# Side-chain replacements in a minibinder against a C-type lectin domain protein

The target is a C-type lectin domain-containing protein from Pocilloporidae.

Target sequence: MGLRSASSAMKNLAIHDNVEFIFYNNDTANWADGQERCSQDGGHLVTLETIRKWEFISQEIQNLSNPRDDEWYIGLHLNNKTWTWINGKPMNKSTLLWQPNEPSGDGTCVVIAKDYPPQTYGKYNDLSCETIKGFICEGQEMDVPSMHPLRVGVKGLNA

Starting binder sequence: NQSLERRQRRQQAQQQGGGGGQLLLMLLDMEDILKDILLELKDEQRALKAQKNKSATTKAKIKMVTRMMANVRVMLRAVIEAEKAQ

A model of the two together, with the target as the first chain:
């Protein structure tokens, strides 16, 4: 019994533009707990302030599923009546990707949906921050050594 | 598009066979394995950091896991770069 076979739907890691993303599929949470989990991993709930990141995330979730309506929390919330990414940037209106009739005004937190309504891939829905959903974490940019062969130095182990 | 691209490249490499196809399949498998290892190390690091009044042993384990994560990231980036060269 391998961890991957037992939890292949539990979470997935992807790398895009040198940034790590973790999709928490079956390890579900409310918004605040999801953000706390991302923080414990050294990151935050994903921010989709560019169309490139949105396209990447929207496409990745098409190959995933979760038991909470195939919806994942993202780092978008209502702050002073403005939909704001948790990094402080306002949502770019030219990239508004709400589901039909959303935001409905019933919630202050946001999920990205796999295919809801059908054929609208990656649209947003507002909902109560206490609702239990999947969530997506964005990590730090990976450090890439330039033009060096792979050399795995384990410095701390000799101490 | 990254996930679709990886699936298409895997299917193409499987159908063609040969040395180049086998190398790409190995690199894709290595990437998947390294990702799984990194997720396991992240879970361990989180659990260790959650302990109250950490012992010297726990602090040493945190440093070790952090080093291992950094090494896995270096390997992961090298594997991804090698995939791009195929």
């Amino acid at each position: 019994m391998g961890l991957r076979s037992a939890s292949s739907a539990m979470k997935n890691l992807a790398i895009h533009d040198n940034v790590e993303f973790i999709f928490y599929n079956n390890d579900t949470a409310n918004w605040a707990d999801g953000q706390e989990r991302c923080s414990q991993d050294g990151g935050h709930l994903v921010t989709l302030e560019t169309i490139r990141k949105w396209e990447f995330i929207s496409q990745e979730i098409q190959n995933l599923s979760n038991p909470r309506d195939d919806e994942w929390y993202i780092g978008l919330h209502l702050n002073n009546k403005t939909w704001t990414w948790i990094n402080g940037k306002p949502m770019n209106k030219s990239t508004l990707l709400w589901q039909p009739n959303e935001p409905s005004g019933d919630g202050t937190c946001v999920v990205i949906a796999k295919d809801y309504p059908p054929q609208t891939y990656g649209k947003y829905n507002d909902l109560s921050c206490e609702t239990i959903k999947g969530f997506i974490c964005e990590g730090q940019e990976m450090d890439v050594p330039s033009m060096h062969p792979l050399r795995v130095g384990v410095k701390g182990l000799n101490a | 598009n990254q996930s679709l691209e990886r699936r298409q490249r895997r299917q193409q490499a499987q159908q063609q066979g040969g040395g180049g196809g086998q190398l790409l399949l190995m690199l894709l498998d290595m990437e998947d394995i390294l990702k799984d290892i990194l997720l396991e190390l992240k879970d361990e690091q989180r659990a260790l950091k959650a302990q109250k009044n950490k012992s010297a042993t726990t602090k040493a384990k945190i440093k070790m896991v952090t080093r291992m994560m950094a090494n896995v990231r270096v390997m992961l980036r090298a594997v991804i770069e090698a995939e791009k060269a195929q």

All structures and binding effects described here are computed predictions, and none has been measured.

## 1. Arg46Lys

The predicted verdict on Arg46Lys is an impaired binder. In binder helix 2, Arg46 forms a salt bridge with target Asp41 and rests against target Arg37 and Gln40, despite the nearby positive charges of target Lys11 and Arg37. Lysine keeps the bridge and the Gln40 contact and avoids the close like charges, but loses the contact with Arg37. The broad guanidinium group may gain more from packing than it pays in repulsion. Arg46 stays.

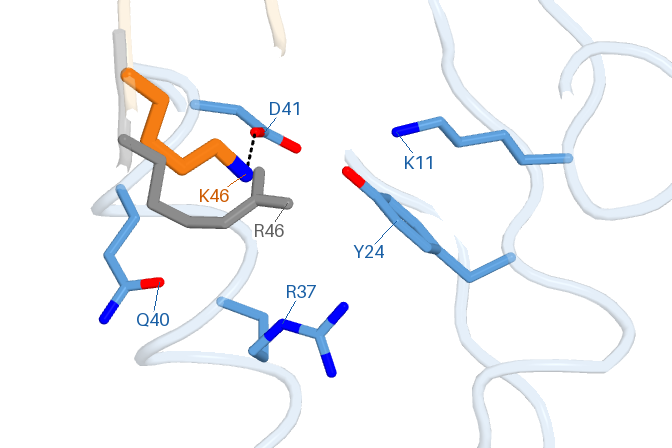
Arg46Lys, with the old side chain in gray, the new one in orange, and target Lys11, Tyr24, Arg37, Gln40 and Asp41 in blue. Dashes in these pictures mark polar contacts in a single prediction; the discussion ignores those that don't recur across predictions.

## 2. Gln2Arg

Consider Gln2Arg. Relative to the running best, predicted affinity is essentially unchanged. Gln2, in the binder's N-terminal loop, lies against target Phe56, whereas arginine only grazes target Ile15. This suggests that the glutamine's contact brings little net benefit. The replacement is not kept.

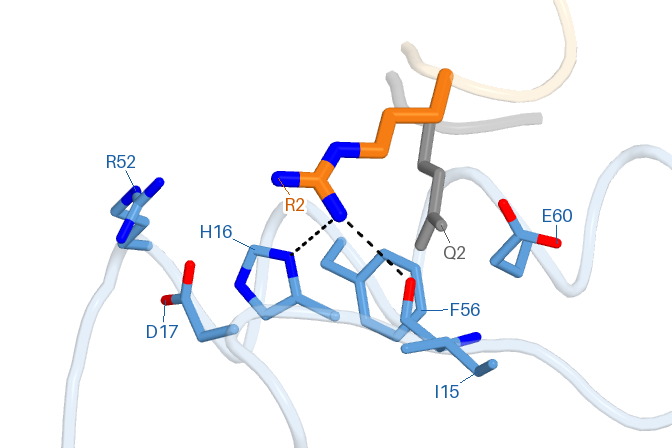
Gln2Arg, shown with target residues including Ile15, Phe56 and Glu60.

## 3. Ala78Ile

Ala78Ile against the running best is a tie in predicted binding. Neither side chain makes a lasting target contact from this position in binder helix 3, so the added hydrophobic bulk appears to go unused. Ala78 stays.

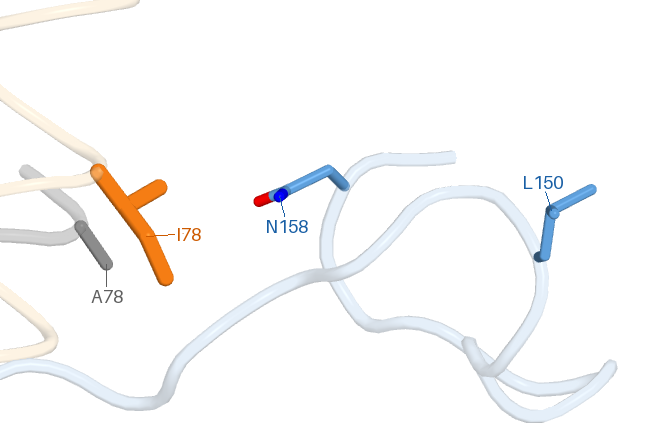
Ala78Ile, shown with target Leu150 and Asn158.

## 4. Asn71Tyr

As for the Asn71Tyr candidate, it is predicted to bind about as well as the running best. Asn71, also in binder helix 3, has no consistent partner on the target, and even the larger tyrosine only brushes target Val152. The candidate is set aside.

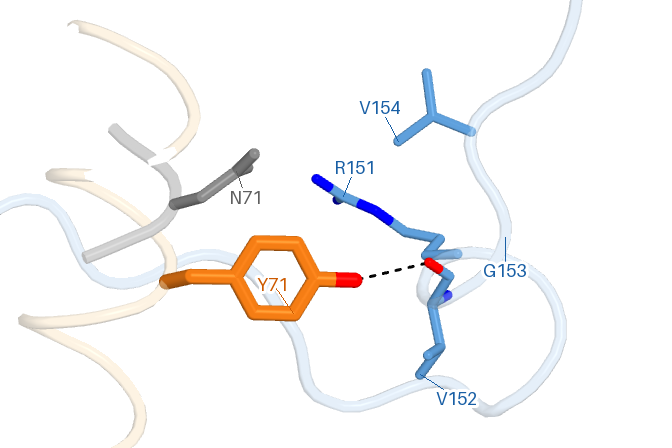
Asn71Tyr, shown with target Arg151, Val152, Gly153 and Val154.

## 5. Asp36Glu

The computed verdict on Asp36Glu is an equivalent binder. Asp36 in binder helix 2 forms a salt bridge with target Arg4. Glutamate, one methylene longer, keeps the bridge, lies against Arg4 and hydrogen-bonds to its backbone. Meanwhile binder Arg77 loses its hydrogen bond to target Asn18, so gains and losses may cancel. The starting design remains the running best.

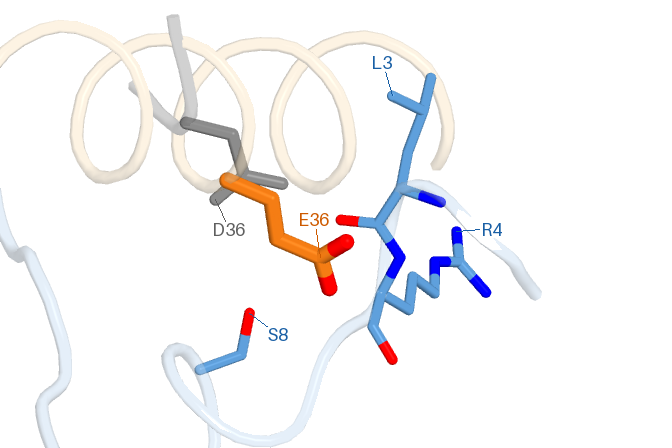
Asp36Glu, shown with target Leu3, Arg4 and Ser8.

## 6. Gln2Ser

Consider Gln2Ser. Relative to the running best, predicted affinity is raised. Where glutamine rests on target Phe56, serine makes only glancing contact with target Phe56, Gln59 and Glu60. The binder shifts on the target, and its Asn1 stops leaning on target Gln59.

These lighter contacts do not explain the gain by themselves. Since the long arginine brings no benefit here, one possibility is that a short side chain lets the binder settle more favorably. Gln2Ser is carried forward.

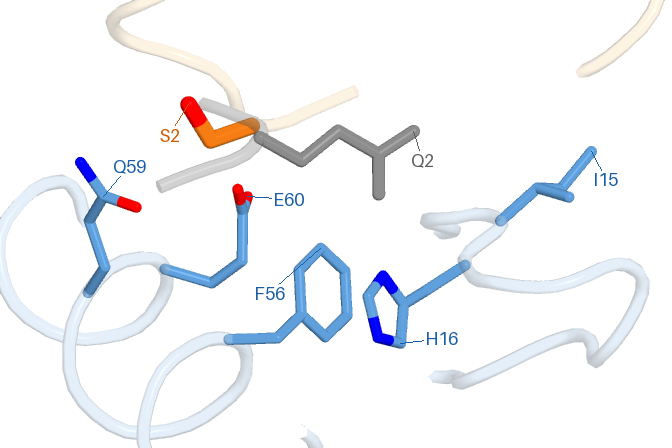
Gln2Ser, shown with target residues including Phe56, Gln59 and Glu60.

## 7. Leu39Phe

Leu39Phe against the running best gives a large advantage in predicted binding to the running best. Leu39 in binder helix 2 nestles among target Lys11, Leu13 and Ile22. Phenylalanine keeps these neighbors and reaches target Tyr24, but the binder moves. Binder Lys35 gains contact with target Ile15, while binder Asp43 loses its salt bridge to target Lys11 and binder Arg73 no longer lies against target Glu20.

The ring is probably too bulky for this site and displaces the surrounding interactions. Leu39 stays.

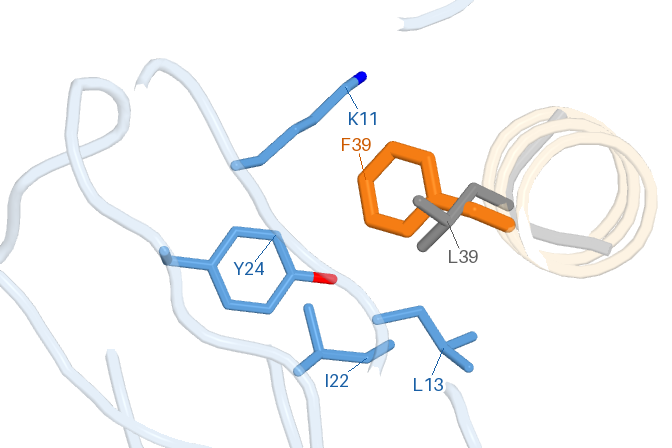
Leu39Phe, shown with target Lys11, Leu13, Ile22 and Tyr24.

## 8. Arg7Ser

With Arg7Ser, the design is expected to bind about the same. Arg7 in binder helix 1 hydrogen-bonds to target Asn63, and the short serine has no persistent target contact. That bond seems to add little, perhaps because water can replace it. The replacement is not adopted.

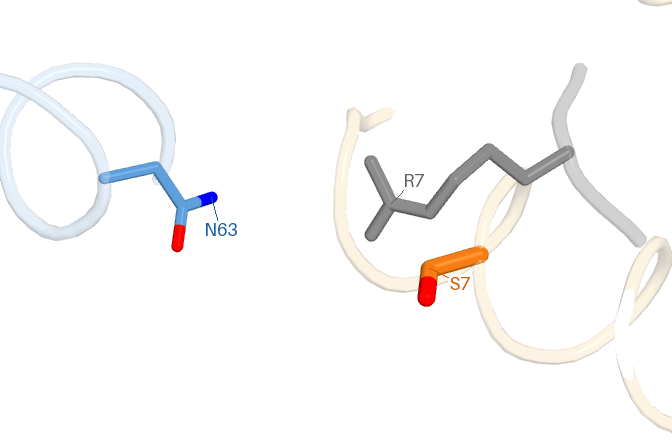
Arg7Ser, shown with target Asn63.

## 9. Leu76Ile

For Leu76Ile, the modelled verdict is an equivalent binder. Leu76 in binder helix 3 sits against target Ile15, which the beta-branched isoleucine only skims. Binder Ile80 also loses the contact it has with Ile15 in the running best, while binder Arg73 gains one with target Met142, possibly compensating. Leu76 stays.

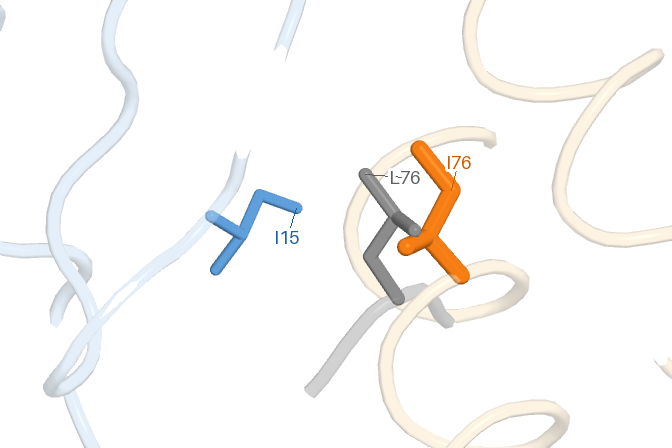
Leu76Ile, shown with target Ile15.

## 10. Lys42Met

Consider Lys42Met. Computed affinity rises above that of the running best. Lys42 in binder helix 2 forms a salt bridge with target Glu20 and lies along target Ile22. Methionine gives up the bridge, keeps the Ile22 contact and also meets target Asp41.

A flexible, nonpolar chain plausibly suits Ile22 better, since it covers that residue without the cost of stripping water from a charge. Lys42Met joins Gln2Ser in the running best.

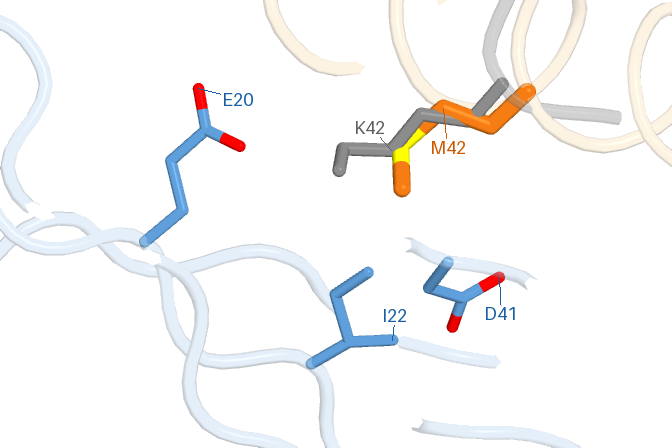
Lys42Met, shown with target Glu20, Ile22 and Asp41.

## 11. Ser2Gln

Between Ser2Gln and the running best, predicted binding favors the running best. Binder Ser2 has only faint contact with target Phe56 and Glu60. The restored glutamine rests on Phe56, hydrogen-bonds to the backbone of target Ile15, and bonds through its own backbone to Glu60.

The richer contacts do not account for the decline. The result does agree with candidate 6, now with binder Met42 present, and may mean that glutamine holds the loop in a less favorable arrangement. Ser2 stays.

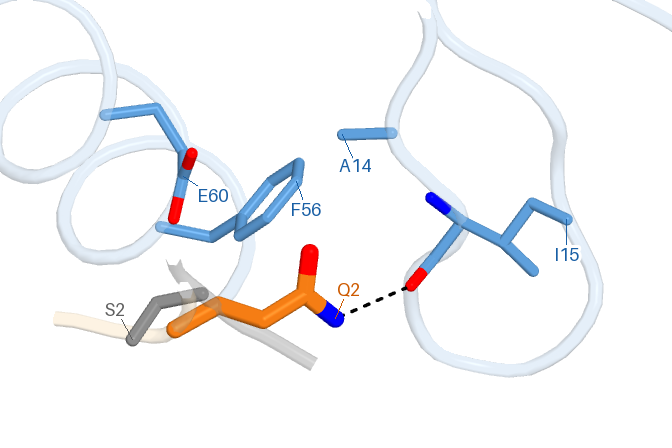
Ser2Gln, shown with target Ala14, Ile15, Phe56 and Glu60.

## 12. Leu38His

As for the Leu38His candidate, it is predicted to bind worse. Leu38 in binder helix 2 makes a hydrophobic contact with target Leu13. Histidine still touches Leu13 and adds a hydrogen bond to target Glu20. Its polar ring is likely a poorer partner for leucine, and the new bond apparently does not make up the difference. Leu38 stays.

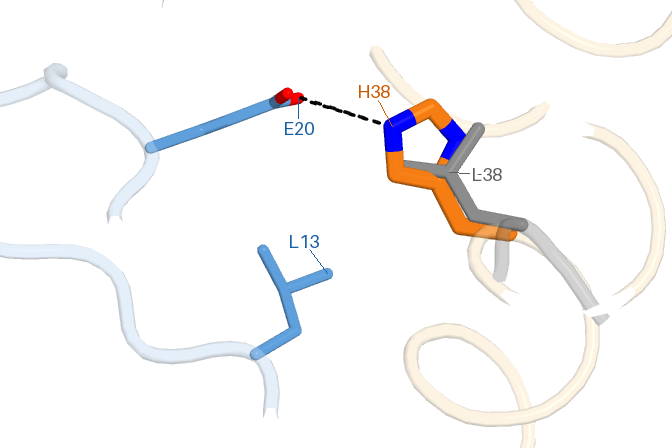
Leu38His, shown with target Leu13 and Glu20.

## 13. Leu76Phe

The predicted verdict on Leu76Phe is a severely impaired binder. Phenylalanine keeps the leucine's contact with target Ile15 and extends to target Met142, but binder Ile80 loses contact with Ile15. That loss alone is an unlikely cause, because it also occurs with Leu76Ile at no clear cost. The size and rigidity of the ring are a more plausible explanation. Leu76 is retained.

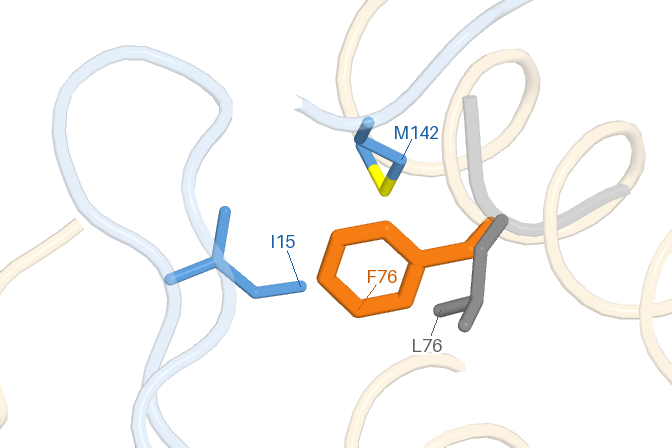
Leu76Phe, shown with target Ile15 and Met142.

## 14. Leu4Gln

Consider Leu4Gln. Modelled affinity stays about level with the running best. Both side chains at this position in binder helix 1 only graze target Asn63, which may be why the change in polarity matters little. The replacement is not kept.

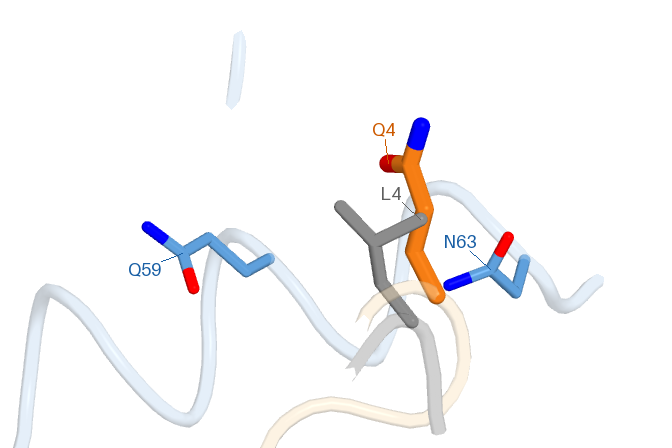
Leu4Gln, shown with target Gln59 and Asn63.

## 15. Arg7Thr

Arg7Thr against the running best is a tie in computed binding. Threonine loses the hydrogen bond from binder Arg7 to target Asn63 and finds no stable contact in its place. As with serine, the bond appears dispensable. Arg7 stays.

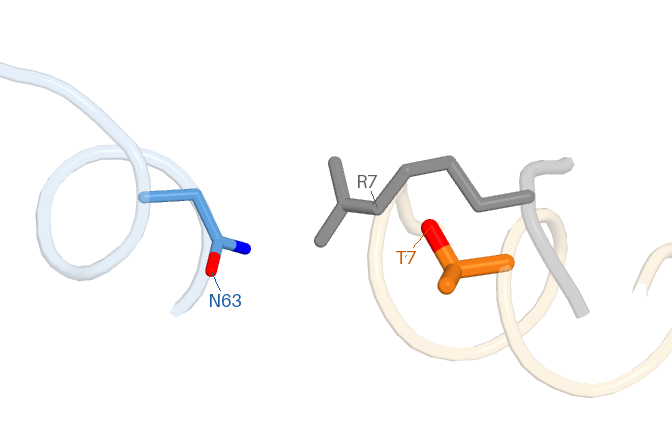
Arg7Thr, shown with target Asn63.

## The final design

The overall best design is Gln2Ser + Lys42Met. It is predicted to bind far better than the starting design, and its interface is modelled with confidence.

Final binder sequence: NSSLERRQRRQQAQQQGGGGGQLLLMLLDMEDILKDILLELMDEQRALKAQKNKSATTKAKIKMVTRMMANVRVMLRAVIEAEKAQ

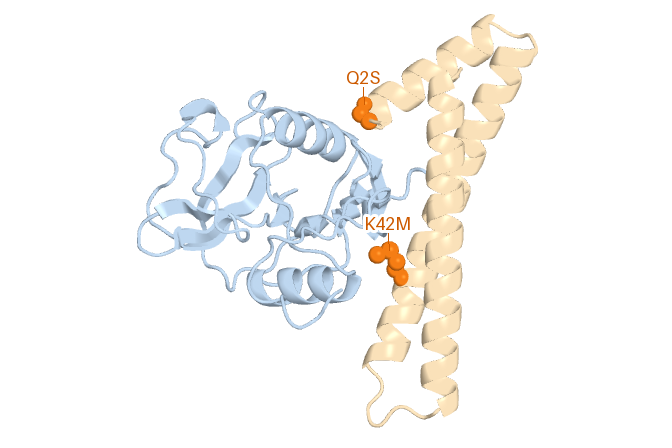
The whole final complex, with the target in pale blue, the binder in pale orange, and the side chains changed by Gln2Ser + Lys42Met as orange spheres.

## What this target wants from a binder

The predictions favor medium-sized, nonpolar side chains over the target's strand residues Leu13, Ile15 and Ile22. From binder helix 2, Leu38 and Leu39 cover Leu13 alongside Lys35, while Leu39 and Met42 cover Ile22. From binder helix 3, Leu76 and Ile80 cover Ile15. Methionine is preferred to lysine at binder position 42, and isoleucine is tolerated at 76.

Salt bridges border this patch, joining binder Asp43 to target Lys11, binder Arg46 to target Asp41, and binder Arg73 to target Glu20. Of these binder positions only 46 is tested directly, and there arginine is favored over lysine. Binder Ser3 and Arg77 add hydrogen bonds to target Glu60 and the backbone of target Met142, respectively. Binder position 2 does best with the small serine, while positions 4, 7, 36, 71 and 78 are indifferent to the replacements tried.

The predictions argue against phenylalanine at binder positions 39 and 76, histidine at 38, and a return to glutamine at 2. Each adds local contacts yet lowers predicted affinity, so a side chain's size and polarity appear to matter more here than how much of the target it touches.